Editing an antibody against an AraC/XylS-type helix-turn-helix protein

A phenylalanine in a loop between helices is the most distinctive residue of this site, on an HTH araC/xylS-type domain-containing protein from Bacillota. The binder is an antibody Fv. However plausible they seem, all structures and binding effects here are computed, not measured.

Target sequence: MLGEAVYIIQNQYSENLTLDDVARQVFISPYYLSHLFREELGVTFLEYLTRIRMEEAKRLLCDRSLTILDISARVGYEDPSYFSKVFKKNTGVSPNQYRK

Starting design: VH: EVQLVESGPALVKPTQTLTLTCSFSGFSLSDKYVGLSWIRQPPGKALEWLALIKTIGSDDYITYSSSLKTRLTISKDTSKSQVVLTMTNMDPVDTATYYCARTDSSVPGSGGAFDLWGRGTLVTVSS VL: QPVLTQPPSASGTPGQRVTISCSGSSSYIGHFYVSWYQQVPGTAPKLLIYGDDGRPSGVPDRFSGSKSATSASLAISGLQSEDEADYYCAAGDGSGSRSGVFGGGTKLTVL

The predicted pose of the binder on its target:
């Protein structure tokens, strides 16, 4: 059950993905899905989604032909300034500093 | 018009492999909220779910009945609007009406209910 | 593994209210949405109730569903002769962790 939810996140992280949307796709209540994330992974849905997005952002930052705007959009953030804030919070450095 | 039509052999001998096809129209399996299942019903007995196929990203996500998973394979052909189930090593206890059914979870709280069913196809397994 | 238990039969007279129960073997049923199906003999099942209490277009409002942590109920008010059928509950299928679960069915007789 949690495995399908994780698979969905790994394939849909670039979309406007919510806990409710994932719960609908795996046919359970959002409250139970939230419980499974905390019990089995020790994180919230949003924390897990952010981790997947940041891992992909790190990978894309190695391609210097992609702008920060391009990378932000590809990992699911409409606002590149917000993306940079989240990236720095999660990695300790801005996206530009990371790609150096 | 939205519909599902099952097709396949009416008679199968023990040990043979059963192949069933569900032809569908009026919806797409590319929709992330849509899945297609096979469900069977032995004569006079309860419904038994067999398999589910749905699309997640660019890939198929497939689940099988835990008791039958070694005998089942489900696949889709989107260009033909078909889903195919194979079941190996058929036995007389597998005699049943086999249904194709759709799940659509696009409505919040719908819970993956089977909102559309084919008419079913009776498969008899007899020597 | 969840098991959904239904009474094997139920009966009522025209105009009465009949309730069919669907109980789980644990509090598991509270985590999954329950759906109900009507099957007239010789025909495919038809969805009556989705998401515990939702009613599809075309299903009369005399059919209603409810659920607690361990059980679900289908209620049929204003019973009619054409309601004579088999009724199945089902719980939603969690990916990879469980197969789809149907109750054993309840044969409703209209007296």
């Amino acid at each position: 059950m949690l495995g399908e939810a994780v698979y969905i996140i790994q394939n849909q992280y670039s979309e406007n993905l919510t806990l409710d949307d994932v719960a609908r796709q795996v046919f359970i209540s959002p409250y139970y899905l939230s419980h499974l994330f905390r019990e089995e992974l020790g994180v919230t849905f949003l924390e897990y989604l952010t981790r997947i997005r940041m891992e992909e952002a790190k990978r894309l930052l190695c391609d210097r032909s992609l702008t920060i705007l391009d990378i932000s959009a590809r990992v699911g953030y409409e606002d590149p300034s917000y993306f940079s804030k989240v990236f720095k919070k999660n990695t300790g450095v801005s996206p530009n500093q990371y790609r150096k | 018009e939205v519909q599902l039509v099952e097709s396949g052999p009416a008679l199968v001998k023990p040990t043979q492999t059963l192949t069933l096809t569900c032809s569908f129209s009026g919806f797409s399996l590319s929709d992330k909220y849509v899945g297609l299942s096979w469900i069977r019903q032995p004569p006079g007995k309860a419904l038994e779910w067999l398999a589910l196929i749905k699309t997640i990203g660019s890939d198929d996500y497939i689940t099988y009945s835990s008791s039958l998973k070694t005998r089942l394979t489900i696949s889709k052909d989107t260009s033909k609007s078909q889903v195919v189930l194979t079941m190996t090593n058929m036995d007389p206890v597998d005699t049943a009406t086999y249904y194709c059914a759709r799940t659509d979870s696009s409505v919040p709280g719908s819970g993956g209910a089977f909102d559309l069913w084919g008419r079913g196809t009776l498969v008899t397994v007899s020597s | 593994q969840p098991v959904l238990t239904q009474p094997p039969s139920a009966s009522g007279t025209p105009g009465q209210r009949v309730t069919i129960s669907c109980s789980g073997s644990s509090s598991y049923i509270g985590h999954f949405y329950v759906s109900w199906y009507q099957q007239v003999p010789g025909t495919a099942p038809k969805l009556l109730i989705y998401g515990d209490d939702g009613r599809p277009s075309g299903v009369p409002d005399r059919f209603s569903g409810s659920k607690s942590a361990t059980s679900a109920s289908l209620a049929i008010s204003g019973l009619q002769s054409e309601d004579e059928a088999d009724y199945y509950c089902a719980a939603g299928d969690g990916s990879g962790s469980r197969s789809g679960v149907f109750g054993g069915g309840t044969k409703l007789t209209v007296l």

H: and L: mark the antibody's heavy and light chains, target residues have no prefix, and numbering is sequential along each chain. At the start, CDR-H3 lies against that phenylalanine, F27, and against R24. CDR-H1 meets D21 and Q25, CDR-H2 faces the helix bearing E4 and Y7, and CDR-L1 touches I28, S29 and Y32. Each round edits the working design, meaning the best so far.

Does P to G at position H:108, with D to S at L:93, improve predicted affinity? No, it holds about steady, and neither edit is kept. L:S93 packs against F27, where the aspartate had no stable contact, while H:G108 gives up the proline's contact with R24. The salt bridge from H:K54 to E4 also goes as hydrogen bonds rearrange, so gains and losses may cancel.

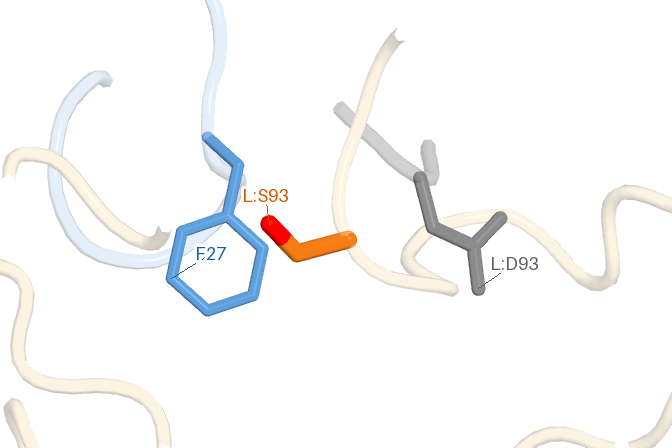
D to S at L:93 beside F27, with the old side chain gray, the new one orange and target residues blue. Dashes in these pictures mark polar contacts in a single prediction; the discussion ignores those that don't recur across predictions.

Is the variant with G to F at L:92 and S to D at L:95 a stronger or weaker predicted binder than the working design? Neither; it is roughly equivalent and is set aside. L:F92 and H:L52 both gain contact with F27, while L:95 stays off the target. The added hydrophobic packing may be offset by H:K54 losing its salt bridge to E4 and L:F32 leaving M1.

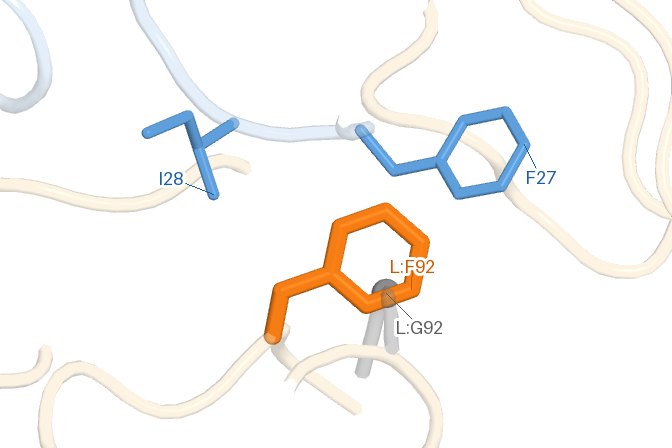
G to F at L:92, with F27 and I28.

With S to E at L:95 and G to S at L:96, is predicted binding better, worse or the same? About the same, so the starting design stays. Neither original residue holds a steady contact. Afterwards L:E95 only grazes M1 and L:S96 remains free, which probably explains the lack of effect.

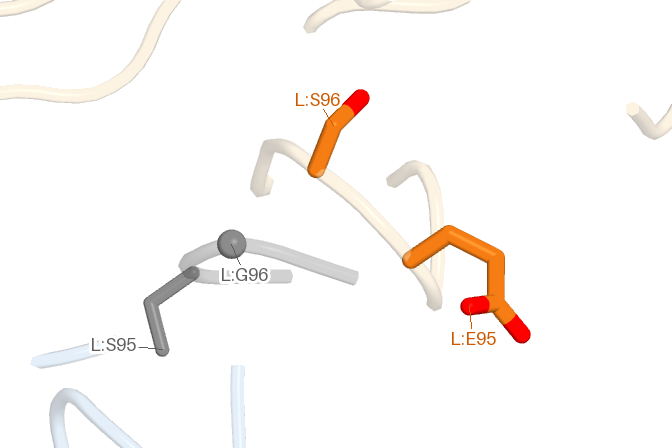
S to E at L:95 and G to S at L:96, with no target residue near enough to draw.

Do K to Y at H:54 and H to Y at L:31 raise the computed affinity? Yes, it improves, and both enter the working design. H:K54 had a salt bridge to E4 and a hydrogen bond to the Q25 backbone. H:Y54 instead hydrogen-bonds to E4 and rests against V26 and F27, a mixed surface that suits a ring with a polar tip. L:H31 touched only Y32, whereas L:Y31 lies against the target's Y31, Y32 and H35, hydrogen-bonding to H35 and, through its backbone, to S29. Either tyrosine, or both, could account for the gain.

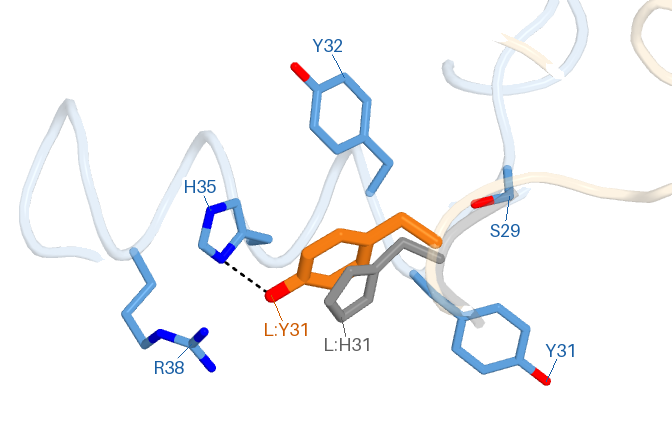
H to Y at L:31, among the target's S29, Y31, Y32 and H35.

Which describes G to V at H:57 with Y to N at L:28, a stronger predicted binder or a weaker one? A stronger one, and both edits carry forward. Glycine made no lasting contact, but H:V57 sets a small hydrophobic side chain against Y7 and N11. L:28 is off the interface before and after, so valine is the likelier cause, though it is not tested alone.

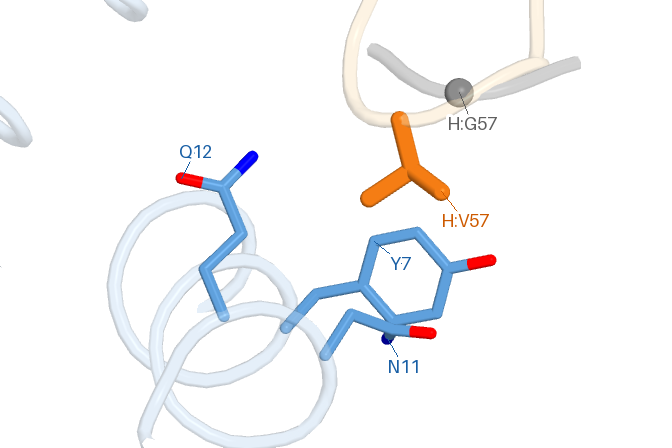
G to V at H:57, with Y7, N11 and Q12.

Is modelled binding better, worse or unchanged after Y to F at H:54 and I to E at H:56? Far worse, and the pair is dropped. H:F54 still meets F27 but lacks the hydroxyl that bonded to E4. H:I56 covered E4, Y7 and I8, while H:E56 reaches only I8. Both the missing bond and a negative charge on a partly hydrophobic patch near E4 may contribute.

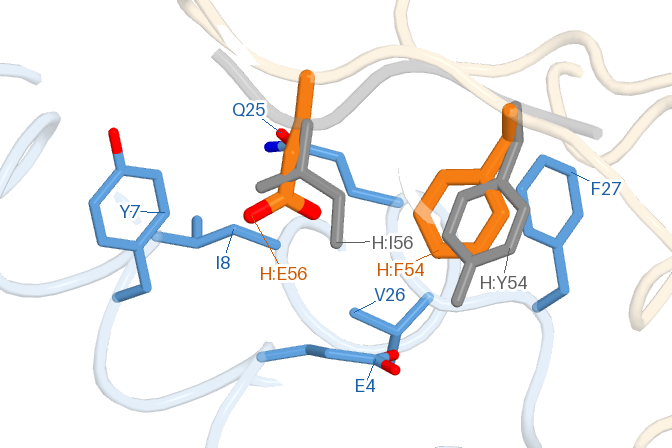
Y to F at H:54 and I to E at H:56, with E4, Y7, I8 and F27.

Does predicted affinity improve with Y to H at L:33 and R to E at L:98? No, it drops, and the working design stands. L:Y33 lay against S29 and P30, but histidine merely brushes S29. L:R98 touched M1 and F27, formed a salt bridge with E4 and hydrogen-bonded to the V26 backbone. L:E98 does none of this, as might be expected of a shorter side chain sharing the charge of E4.

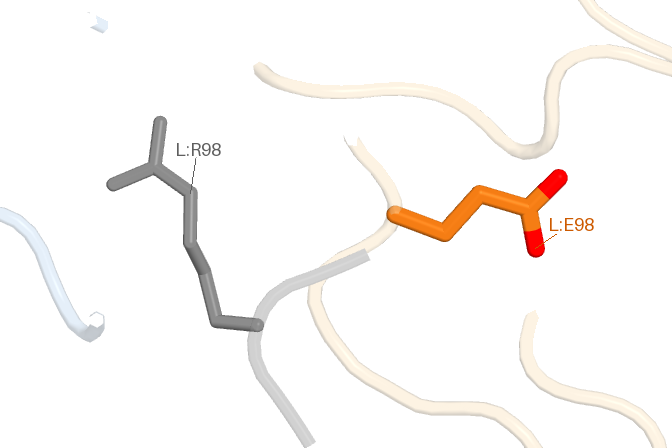
R to E at L:98, with no target residue within drawing range.

Do Y to E at H:33 and Y to F at L:31 give a stronger or weaker predicted binder? A much weaker one, so neither stays. H:E33 gains a salt bridge to R24 but loses the tyrosine's hydrogen bond to D21, and the backbone bond from H:S106 to R24 disappears. L:F31 keeps its ring against Y32 and H35, yet loses the hydrogen bond to H35 and contact with the target's Y31. Either lost hydroxyl may matter.

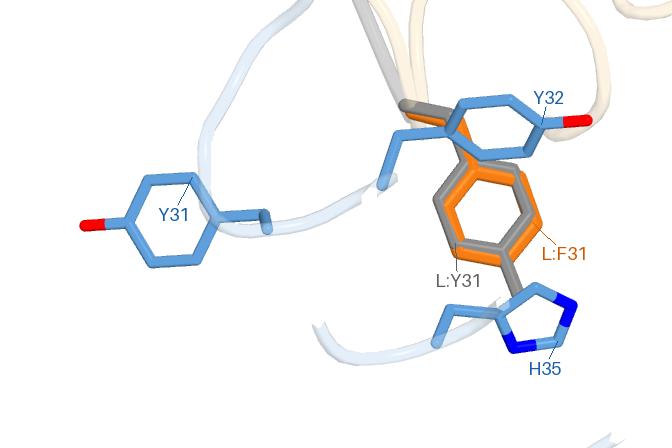
Y to F at L:31, facing the target's Y31, Y32 and H35.

Is P to E at H:108 plus G to D at L:94 better, worse or the same for computed binding? Worse, and both are discarded. The old residues only skimmed the target. L:D94 now touches and hydrogen-bonds to Y32, but H:E108 brings its negative charge close to D20. That repulsion plausibly outweighs the new bond.

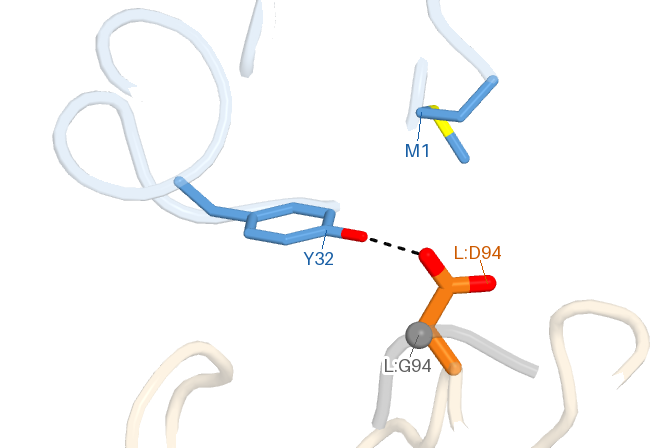
G to D at L:94, with M1 and Y32.

Can Y to D at H:33 and T to N at H:103 improve the modelled affinity? No, it falls, and the working design is unchanged. H:N103 contacts F27 as threonine did. H:D33 forms a salt bridge with R24 but gives up the D21 hydrogen bond and the packing against Q25. Again, a charge pair seems a poor substitute for tyrosine here.

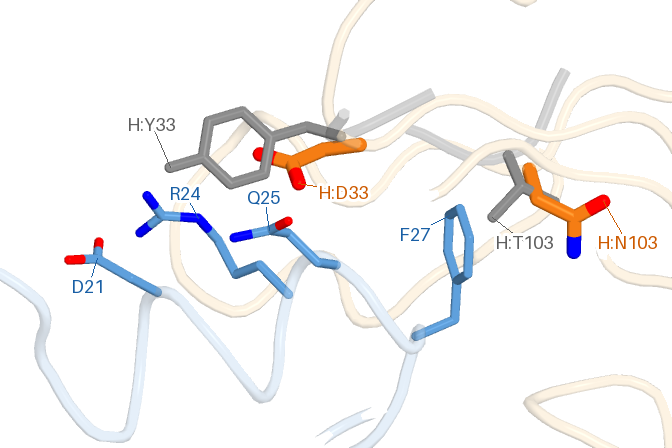
Y to D at H:33 and T to N at H:103, with D21, R24, Q25 and F27.

With Y to I at L:33 and R to L at L:98, is the binder predicted to be stronger or weaker? Weaker, so the edits are left behind. L:I33 keeps S29 but loses P30. L:L98 nestles against M1, V26, F27 and I28, yet cannot make arginine's salt bridge to E4 or its bond to the V26 backbone. Hydrophobic contact apparently does not repay these combined losses.

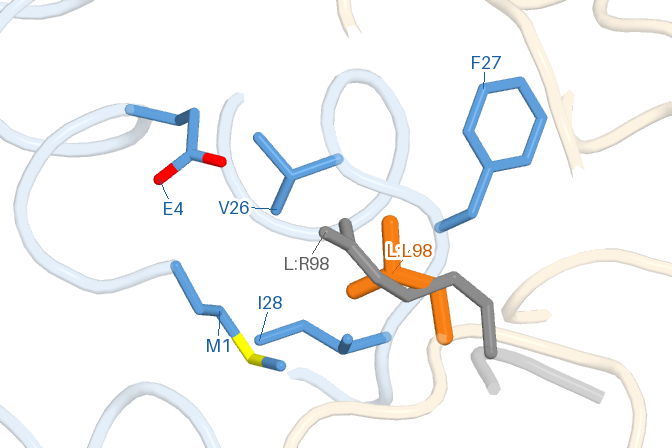
R to L at L:98, with M1, E4, V26, F27 and I28.

Do Y to H at H:33 and G to Y at H:35 leave predicted binding better, worse or the same? Far worse, and neither is adopted. H:Y35 packs against F27, which glycine hardly reached. However, H:H33 loses the D21 bond and only grazes Q25 and F27, and H:S106 loses its backbone bond to R24. A bulky ring replacing glycine may also disturb the neighbouring loops.

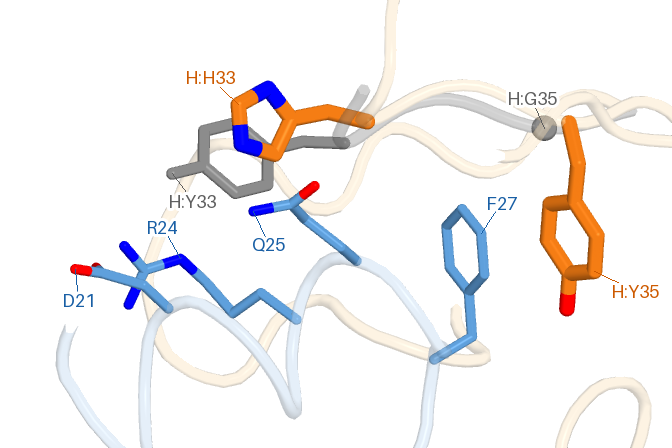
Y to H at H:33 and G to Y at H:35, with D21, R24, Q25 and F27.

Is affinity expected to rise with K to Y at H:32 and Y to W at H:33? No, it is predicted to drop, and the working design holds. H:Y32 touches Q25 as lysine did. H:W33 preserves the packing against R24 and Q25 but not the hydrogen bond to D21, suggesting that an aromatic ring alone is not enough.

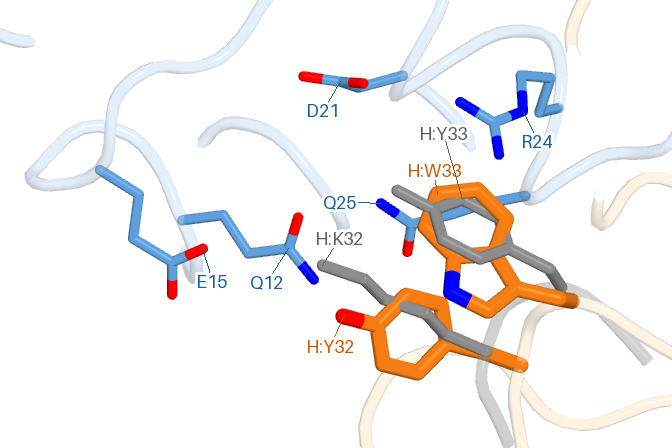
K to Y at H:32 and Y to W at H:33, with E15, D21, R24 and Q25.

Which fits Y to H at H:33 with Y to T at H:54, stronger or weaker computed binding? Weaker, and both tyrosines stay. Histidine again makes only glancing contacts and misses D21. H:T54 still touches F27 but loses the hydrogen bond to E4, probably because it is too short. The cost cannot be divided between the edits.

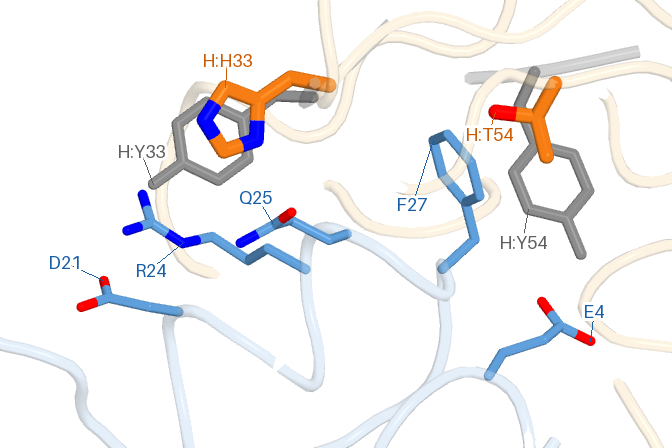
Y to H at H:33 and Y to T at H:54, with E4, D21, R24 and F27.

Is the variant with I to L at H:56 and Y to K at H:61 better, worse or the same in predicted binding? Better, and it becomes the working design. H:L56 covers E4, Y7 and I8 as isoleucine did, and H:K61 touches E4 as tyrosine did. H:V57 gains I8, while H:Y54 loses its packing against E4 but keeps the hydrogen bond. These small shifts do not clearly explain the gain. Lysine's charge may suit E4, although no salt bridge appears.

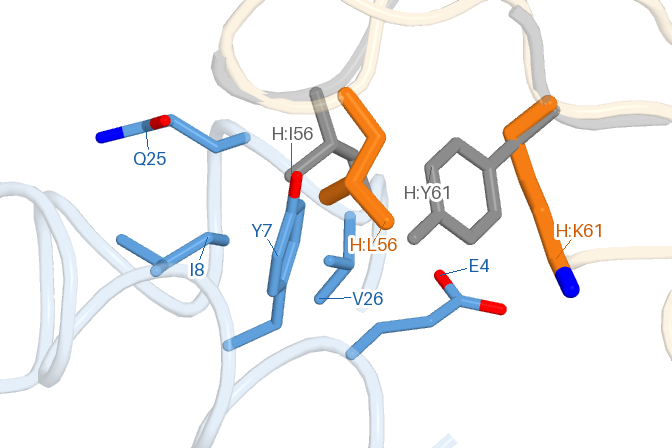
I to L at H:56 and Y to K at H:61, with E4, Y7 and I8.

That design is the best overall and is predicted to bind far better than the start. Its new residues are H:Y54, H:L56, H:V57, H:K61, L:N28 and L:Y31, and its interface is modelled with confidence.

Final design: VH: EVQLVESGPALVKPTQTLTLTCSFSGFSLSDKYVGLSWIRQPPGKALEWLALIYTLVSDDKITYSSSLKTRLTISKDTSKSQVVLTMTNMDPVDTATYYCARTDSSVPGSGGAFDLWGRGTLVTVSS VL: QPVLTQPPSASGTPGQRVTISCSGSSSNIGYFYVSWYQQVPGTAPKLLIYGDDGRPSGVPDRFSGSKSATSASLAISGLQSEDEADYYCAAGDGSGSRSGVFGGGTKLTVL

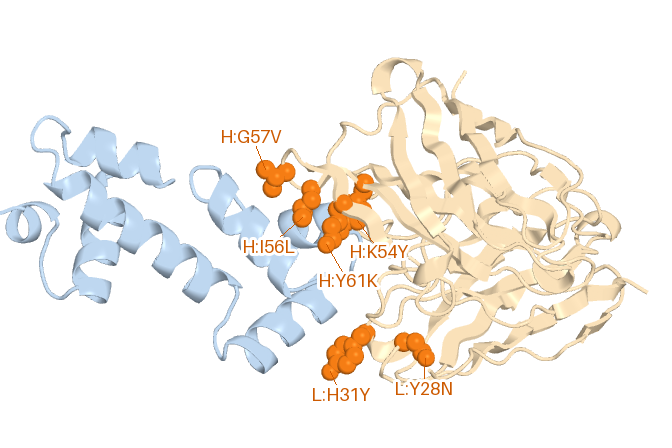
The whole final complex, with the target pale blue, the binder pale orange and side chains that differ from the start as orange spheres.

Against this target, the predictions favor tyrosines that both pack and hydrogen-bond: H:Y33 against R24 and Q25 with a bond to D21, H:Y54 against F27 with a bond to E4, and L:Y31 against the target's aromatic cluster with a bond to H35. They favor aliphatic side chains at H:56 and H:57 along Y7 and I8, and tyrosine at L:33 over S29 and P30. Near E4 they favor positive charge, from L:R98 and perhaps H:K61. H:T103 and H:S105 cover F27, and further packing there brings no net gain in the pairs tried.

The predictions argue against acidic residues at H:33, H:56 and L:98, or at H:108 beside D20, and against trading the hydrogen bonds above for packing alone. Because every round pairs its edits, each preference is an inference. The most repeated concerns H:Y33, since every variant that replaces it loses the D21 bond and is predicted to bind more weakly.